The target, a phage protein from Desulfobacteraceae (possibly one domain of it): MTTSLQLIEQIRTALANDTAVTAWCVEHFGKPHTVFIDVDERHPPDPSTDYPAIVVTGLSQVRGDSHRDLAWELEIGVGVVNEEIVESGNTKTMTGFCQAETLRELAENAIYRAGIGSVTTRAESGSASFFPLFISGSVIPITQLKSTRRAMPV

The starting binder, a nanobody: QVQLVESGGGSVQAGGSLRLSCAASGKTDSTFVMGWFRQAPGKEREGVAALWTNSGKTYYADSVKGRFTVSLDNAKNTVYLQMNSLKPEDTALYYCAALVISSEGPAWPRFYPYWGQGTQVTVSA

In silico complex, binder last:
């Protein structure tokens, strides 16, 4: 049975080491992302060093779908700092909004690729902005089946 | 749990200057970004300037870069907006805002914005 700390470490590793997230961040920001295991008001992500950011803000154990499952809700957020507005025709685009949405999807996919959570449509997402900070977040259900000992004699 | 009170608005001729003040009170320790927003009649509210309270890093909308300066006096818990070379298009209701990281906020992004009531800036040609 995986403890919450073991699961958090798996999540941290998946987010920190995912090559698609890193490649996209290098392309759009010239640097890789920073992963935080939560944040507090004393040491918020610093715009000089820490954006683009991915933050694990919570992991809660919830009732599973069966007695064989461990059910968790993973709460993640992403943040970008971007003051750019692009105007094209009758459209004004806050580039940071689009980047935050893309980074959120990349972070979700990093979790799914690591095999930590189920690939479902039940993930909930939201976004917020406070110029020039753009934030997006997800609540990702994770179902882990209890492993059985492999007893395969050779 | 954070109150914000703006002052310093008024009328000025184009090319003039004004300094807006925003006094913060309450649980100001949890504020990590302070900023200024404005809303002209018939337009959407837009960000003008922002300051990270720990690092002092500042950001500006392109329309005000080089003319406006945001600063913070930590001793007074007061953020300022120095507005120079004012133009008629700067006419708006200016709001102070603070972004707080809250342990009791939504699951993510763990932050909650607080807004002042606004102070009017009118720039005549």
């Amino acid at each position: 049975m995986t403890t919450s700390l073991q699961l958090i470490e798996q999540i941290r590793t998946a987010l920190a080491n995912d090559t698609a997230v890193t490649a996209w961040c290098v392309e759009h920001f010239g640097k890789p992302h920073t992963v935080f295991i939560d944040v507090d008001e004393r040491h918020p992500p610093d715009p000089s060093t820490d954006y683009p950011a991915i933050v694990v803000t919570g992991l809660s154990q919830v009732r599973g779908d069966s007695h064989r499952d461990l059910a968790w809700e993973l709460e993640i957020g992403v943040g970008v700092v971007n003051e750019e507005i692009v105007e094209s025709g009758n459209t004004k685009t806050m580039t940071g909004f689009c980047q935050a949405e893309t980074l959120r999807e990349l972070a979700e996919n990093a979790i799914y690729r690591a095999g930590i959570g189920s690939v479902t449509t039940r993930a909930e997402s939201g976004s917020a902005s406070f110029f020039p900070l753009f934030i997006s977040g997800s609540v990702i259900p994770i179902t882990q089946l209890k492993s059985t000992r492999r007893a395969m004699p050779v | 749990q954070v109150q914000l009170v703006e002052s310093g608005g008024g009328s000025v001729q184009a090319g003039g200057s004004l300094r807006l003040s925003c006094a913060a009170s309450g649980k100001t320790d949890s504020t990590f970004v302070m900023g200024w927003f404005r809303q002209a009649p018939g337009k959407e509210r837009e960000g003008v300037a922002a300051l990270w309270t720990n690092s002092g890093k500042t950001y500006y909308a392109d329309s005000v870069k080089g003319r406006f300066t945001v600063s913070l006096d930590n001793a007074k818990n007061t953020v300022y907006l120095q507005m120079n070379s004012l133009k008629p298009e700067d006419t708006a209701l200016y709001y102070c805002a603070a972004l707080v990281i809250s342990s009791e906020g939504p699951a993510w992004p763990r932050f909650y914005p607080y807004w002042g009531q606004g102070t009017q800036v009118t720039v005549s040609a």

Residues are numbered sequentially along each chain, not by an antibody scheme. The site was a patch of β-strands and neighbouring loops. Target F130, F131, L133 and I135 offered a hydrophobic surface to the nanobody's CDR1, CDR3 and framework, while CDR2 lay against target P47, V81 and P132. Acidic target residues, including D38, E41 and E83, added polar partners.

Nothing here was measured: the structures came from a prediction model, and every effect on binding reflects how that model judged the interface. Each mutant was built on and compared with the current lead, initially the starting design.

The binder substitution F32I, in CDR1, gave a far poorer predicted binder. The phenylalanine had rested against target P44 and L133, whereas the mutant could not be placed with confidence. A short, β-branched side chain may have been unable to fill the ring's space.

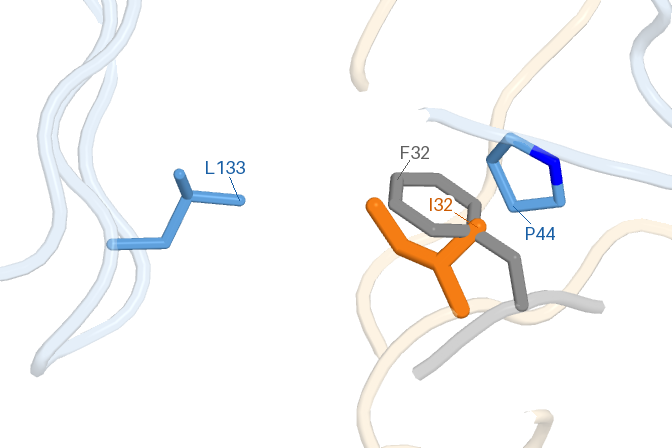
F32I near target P44 and L133, with the old side chain in gray, the new one in orange and target residues in blue. Throughout, dashed lines are the polar contacts of just the one model drawn; the text follows the consensus of the predictions, so the two can differ.

With R110I, in CDR3, predicted binding was much weaker. Arginine had formed a salt bridge with target D38 and a hydrogen bond to the backbone of target T57. An isoleucine side chain can make neither, which plausibly explains why no reliable complex emerged.

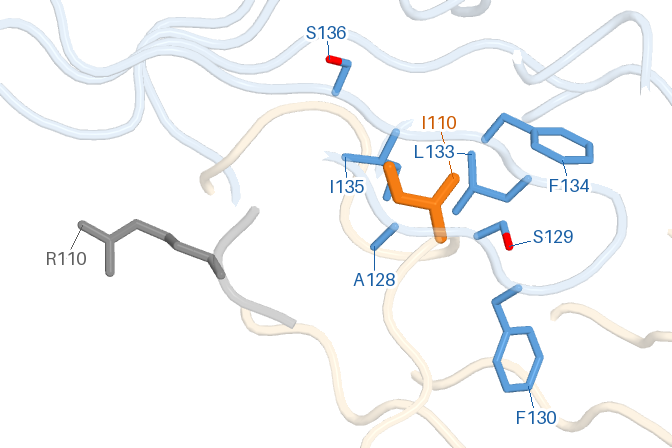
R110I laid onto the earlier design's pose, with target residues including F130, L133 and I135.

Y59D, in CDR2, ranked far lower. Tyrosine had covered target P47, V81 and P132, and the mutant's position on the target was uncertain. A small, charged aspartate was probably ill suited to that nonpolar patch.

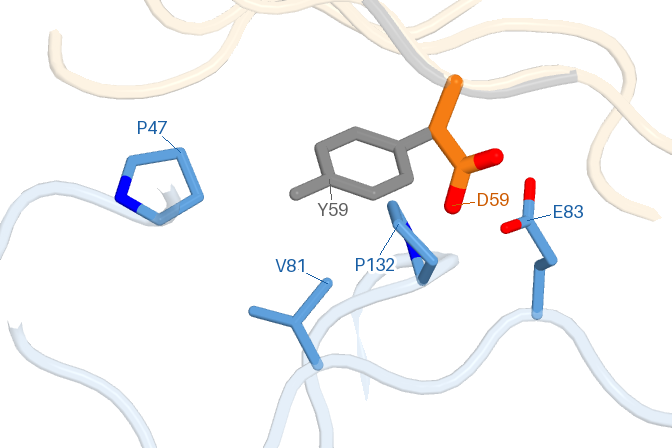
Y59D laid onto the earlier design's pose, beside target P47, V81, E83 and P132.

The CDR1 mutant V33I outperformed the starting design in silico and became the current lead. Valine had touched target F130; isoleucine, one carbon larger, also reached target L133, suggesting a fuller hydrophobic fit. Among other shifts, binder A50 met target F131, and binder S30 left target E41.

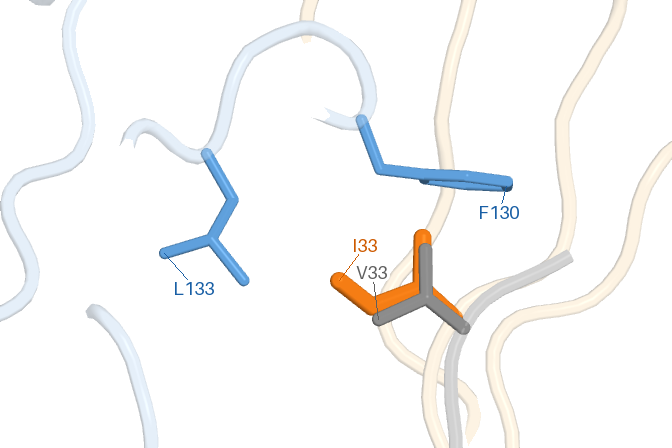
V33I with target F130 and L133.

F32L was a poorer predicted binder than this lead. Leucine kept the ring's contact with target P44, but the hydrogen bond from binder S55 to target D46 disappeared. Taken with F32I, this suggested that the position needed aromatic shape as well as hydrophobicity, since flat rings stack well against proline.

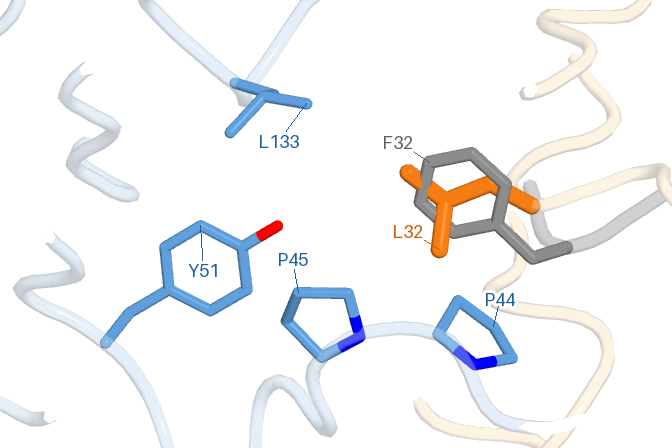
F32L with target P44, P45, Y51 and L133.

Combining I33P with I101L, in CDR3, was predicted to be highly damaging. Proline retained target F130 but lost L133, while leucine retained target V39, E41 and P44 but lost D40. Binder A50 and F111 also parted from target F131 and L133, respectively. The hydrophobic centre appeared to loosen, although neither substitution could be blamed alone.

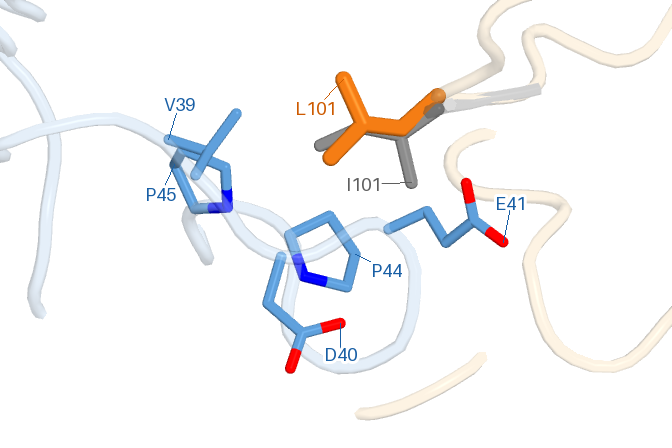
I101L with target V39, D40, E41, P44 and P45.

A mutant pairing the reversion I33V with N54W, in CDR2, ranked far lower. Before the change, isoleucine had contacted target F130 and L133, and asparagine had only grazed target P44; afterwards there was no dependable pose. Because valine had been compatible with a modelled complex in the starting design, the bulky tryptophan probably added harm of its own.

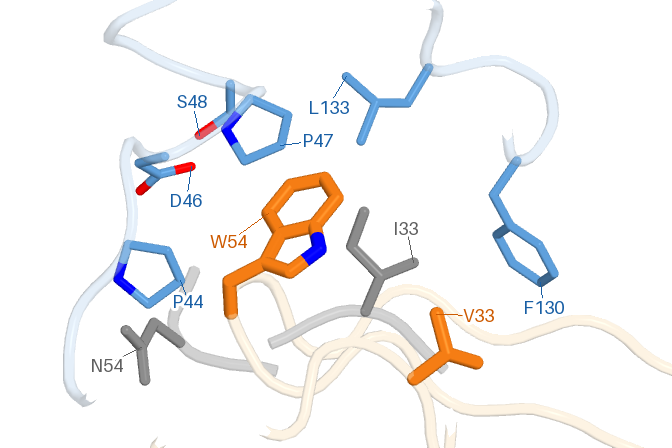
N54W and I33V with target P44, D46, P47, S48, F130 and L133.

A98P, at the base of CDR3, made predicted binding much weaker. Alanine had merely brushed target F130, so its contacts did little to explain why the mutant found no convincing placement. Proline restricts the backbone and lacks an amide hydrogen, and may have distorted the strand leading into the loop.

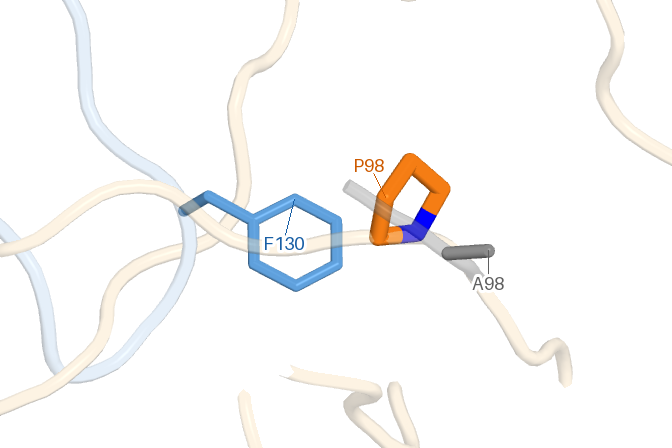
A98P laid onto the earlier design's pose, next to target F130.

I33L underperformed the current lead in silico. Leucine reached target F130 and L133 just as isoleucine had, but binder S55, I101 and F111 lost their contacts with target D46, D40 and L133, respectively. Moving the side chain's branch point may have altered how the surrounding loops settled.

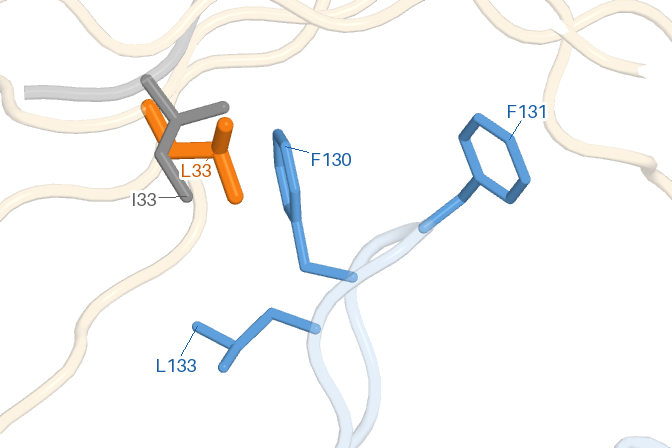
I33L with target F130, F131 and L133.

The CDR3 substitution L99R produced a far poorer predicted binder. Leucine had been part of the nonpolar cluster around target F130, and the arginine mutant had no trustworthy binding geometry. Burying a long, charged side chain there was probably costly.

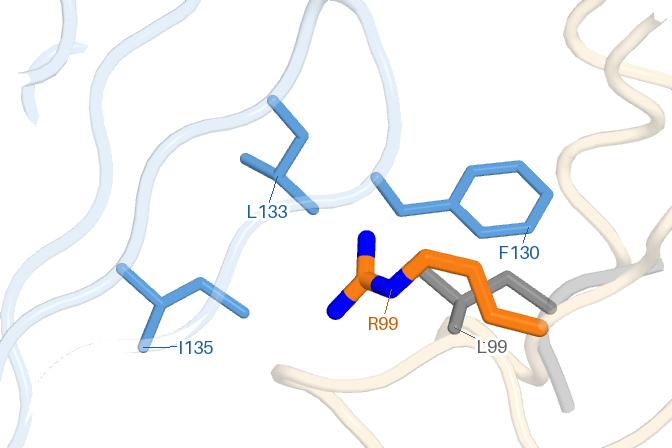
L99R laid onto the earlier design's pose, with target F130, L133 and I135.

A107Y, also in CDR3, was predicted to be tolerated, ranking about level with the current lead, and was not kept. Alanine had sat against target T57, whereas tyrosine found no lasting partner, and binder W108 lost target G126 and S127. Those particular contacts seemed to contribute little.

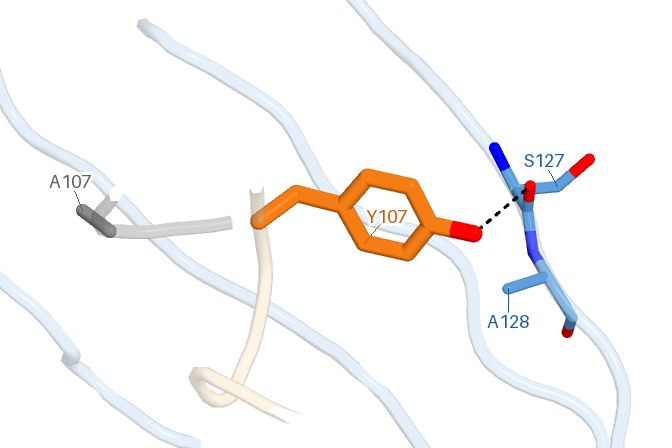
A107Y with target S127 and A128, the old binder laid onto the new pose.

Together, the CDR1 substitutions D29S and F32Y gave a better predicted binder, and both were carried forward. Aspartate had made no persistent target contact, and serine only skimmed target E41. Tyrosine preserved the ring's contact with target P44, extended it to P45, and hydrogen-bonded to target Y51 and the P45 backbone. Some contacts lapsed, including that of binder Y59 with target P47. The added hydroxyl offered a plausible explanation for the gain, but neither substitution was tested alone.

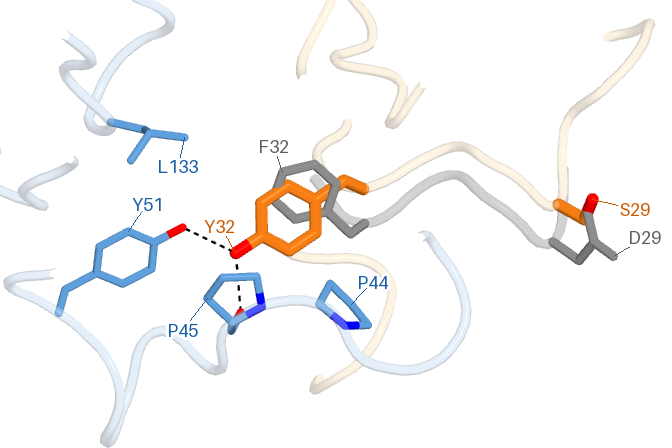
F32Y and D29S with target P44, P45, Y51 and L133.

P109K, in CDR3, ranked higher and became the current lead. Proline had been in marginal contact with target I135, and lysine only just reached target E124, so direct contacts explained little. A positive charge near that glutamate, or a freer loop backbone, may have helped. Among the accompanying changes, binder N54 traded packing against target P44 for a hydrogen bond to its backbone, and binder Y59 regained target P47, while binder Y32 stopped packing against target P45.

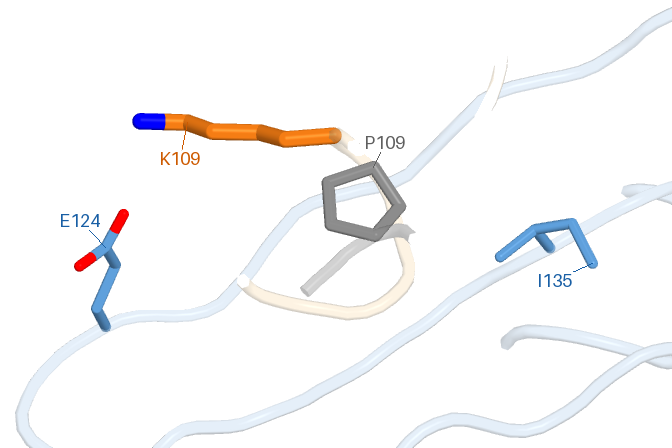
P109K with target E124 and I135.

Predicted binding was much weaker for the CDR3 double mutant A97I and R110Y. Alanine had touched target F130, but the larger isoleucine held no stable target contact. Tyrosine lay against target V39 and T57 and hydrogen-bonded to target D38, yet lacked arginine's salt bridge and its bond to the T57 backbone. Binder F37 and W52 also lost target F131 and L133, respectively. The result agreed with R110I in suggesting a need for arginine, though A97I may have shared the blame.

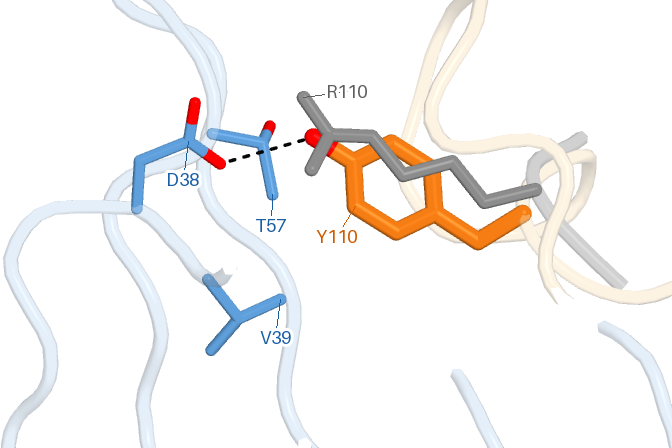
R110Y with target D38, V39 and T57.

W108N, in the same loop, underperformed in silico. Tryptophan had spread across target E124 to S127 and the adjacent G137 and S138, while asparagine made no consistent contact. Glycines and serines leave a sheet's surface exposed, which probably suited a broad indole better than a small amide. The hydrogen bond from binder S103 to target E41 was also lost.

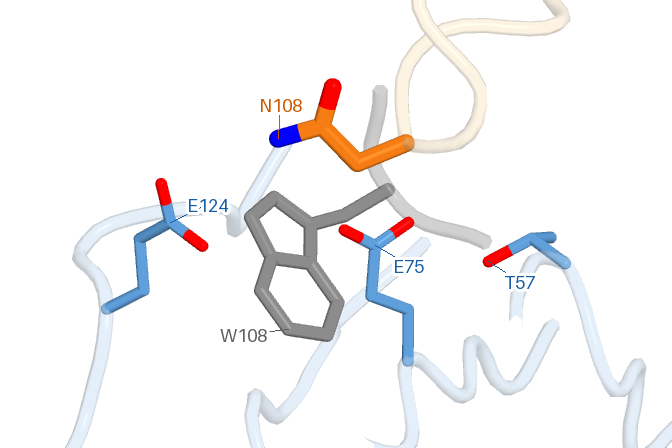
W108N with target T57, E75 and E124, the old binder laid onto the new pose.

The best design overall carried D29S, F32Y, V33I and P109K. It was a far better predicted binder than the starting nanobody, with a confidently modelled interface.

Its sequence: QVQLVESGGGSVQAGGSLRLSCAASGKTSSTYIMGWFRQAPGKEREGVAALWTNSGKTYYADSVKGRFTVSLDNAKNTVYLQMNSLKPEDTALYYCAALVISSEGPAWKRFYPYWGQGTQVTVSA

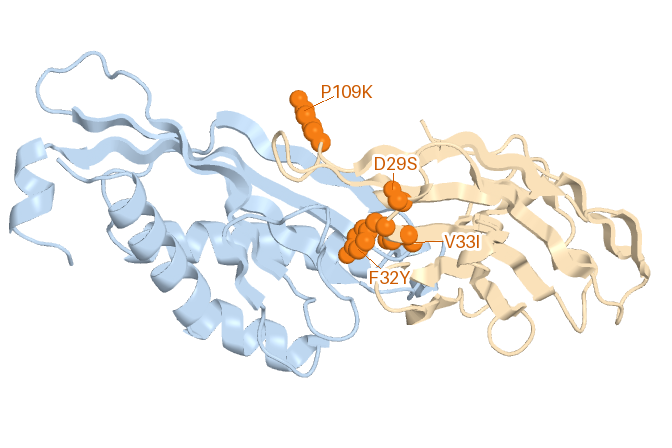
The whole final complex, with the target in pale blue, the binder in pale orange and the side chains changed from the start as orange spheres.

The predictions favored a binder that closely covered target F130, F131 and L133 with nonpolar side chains. Binder I33, F37, A50, A97, L99, F111 and P113 supplied that cover, and isoleucine suited position 33 better than valine or leucine. Aromatic residues served the surrounding surfaces: binder W52 and Y59 over target P47, V81 and P132, binder W108 over the glycine- and serine-rich strands, and a ring at binder position 32 against target P44. Tyrosine there, introduced alongside S29, also made hydrogen bonds. Among charged residues, binder R110 paired with target D38 and binder K65 with target E83, although K65 was never varied. Lysine was preferred to proline at binder position 109, for uncertain reasons.

The predictions argued against aliphatic replacements at binder position 32, charges in the nonpolar contacts at 59 and 99, a small polar residue at 108, and loss of arginine at 110. Proline at 98 was also disfavored. Proline at 33, tryptophan at 54, isoleucine at 97 and leucine at 101 call for caution, but each appeared only in a double mutant.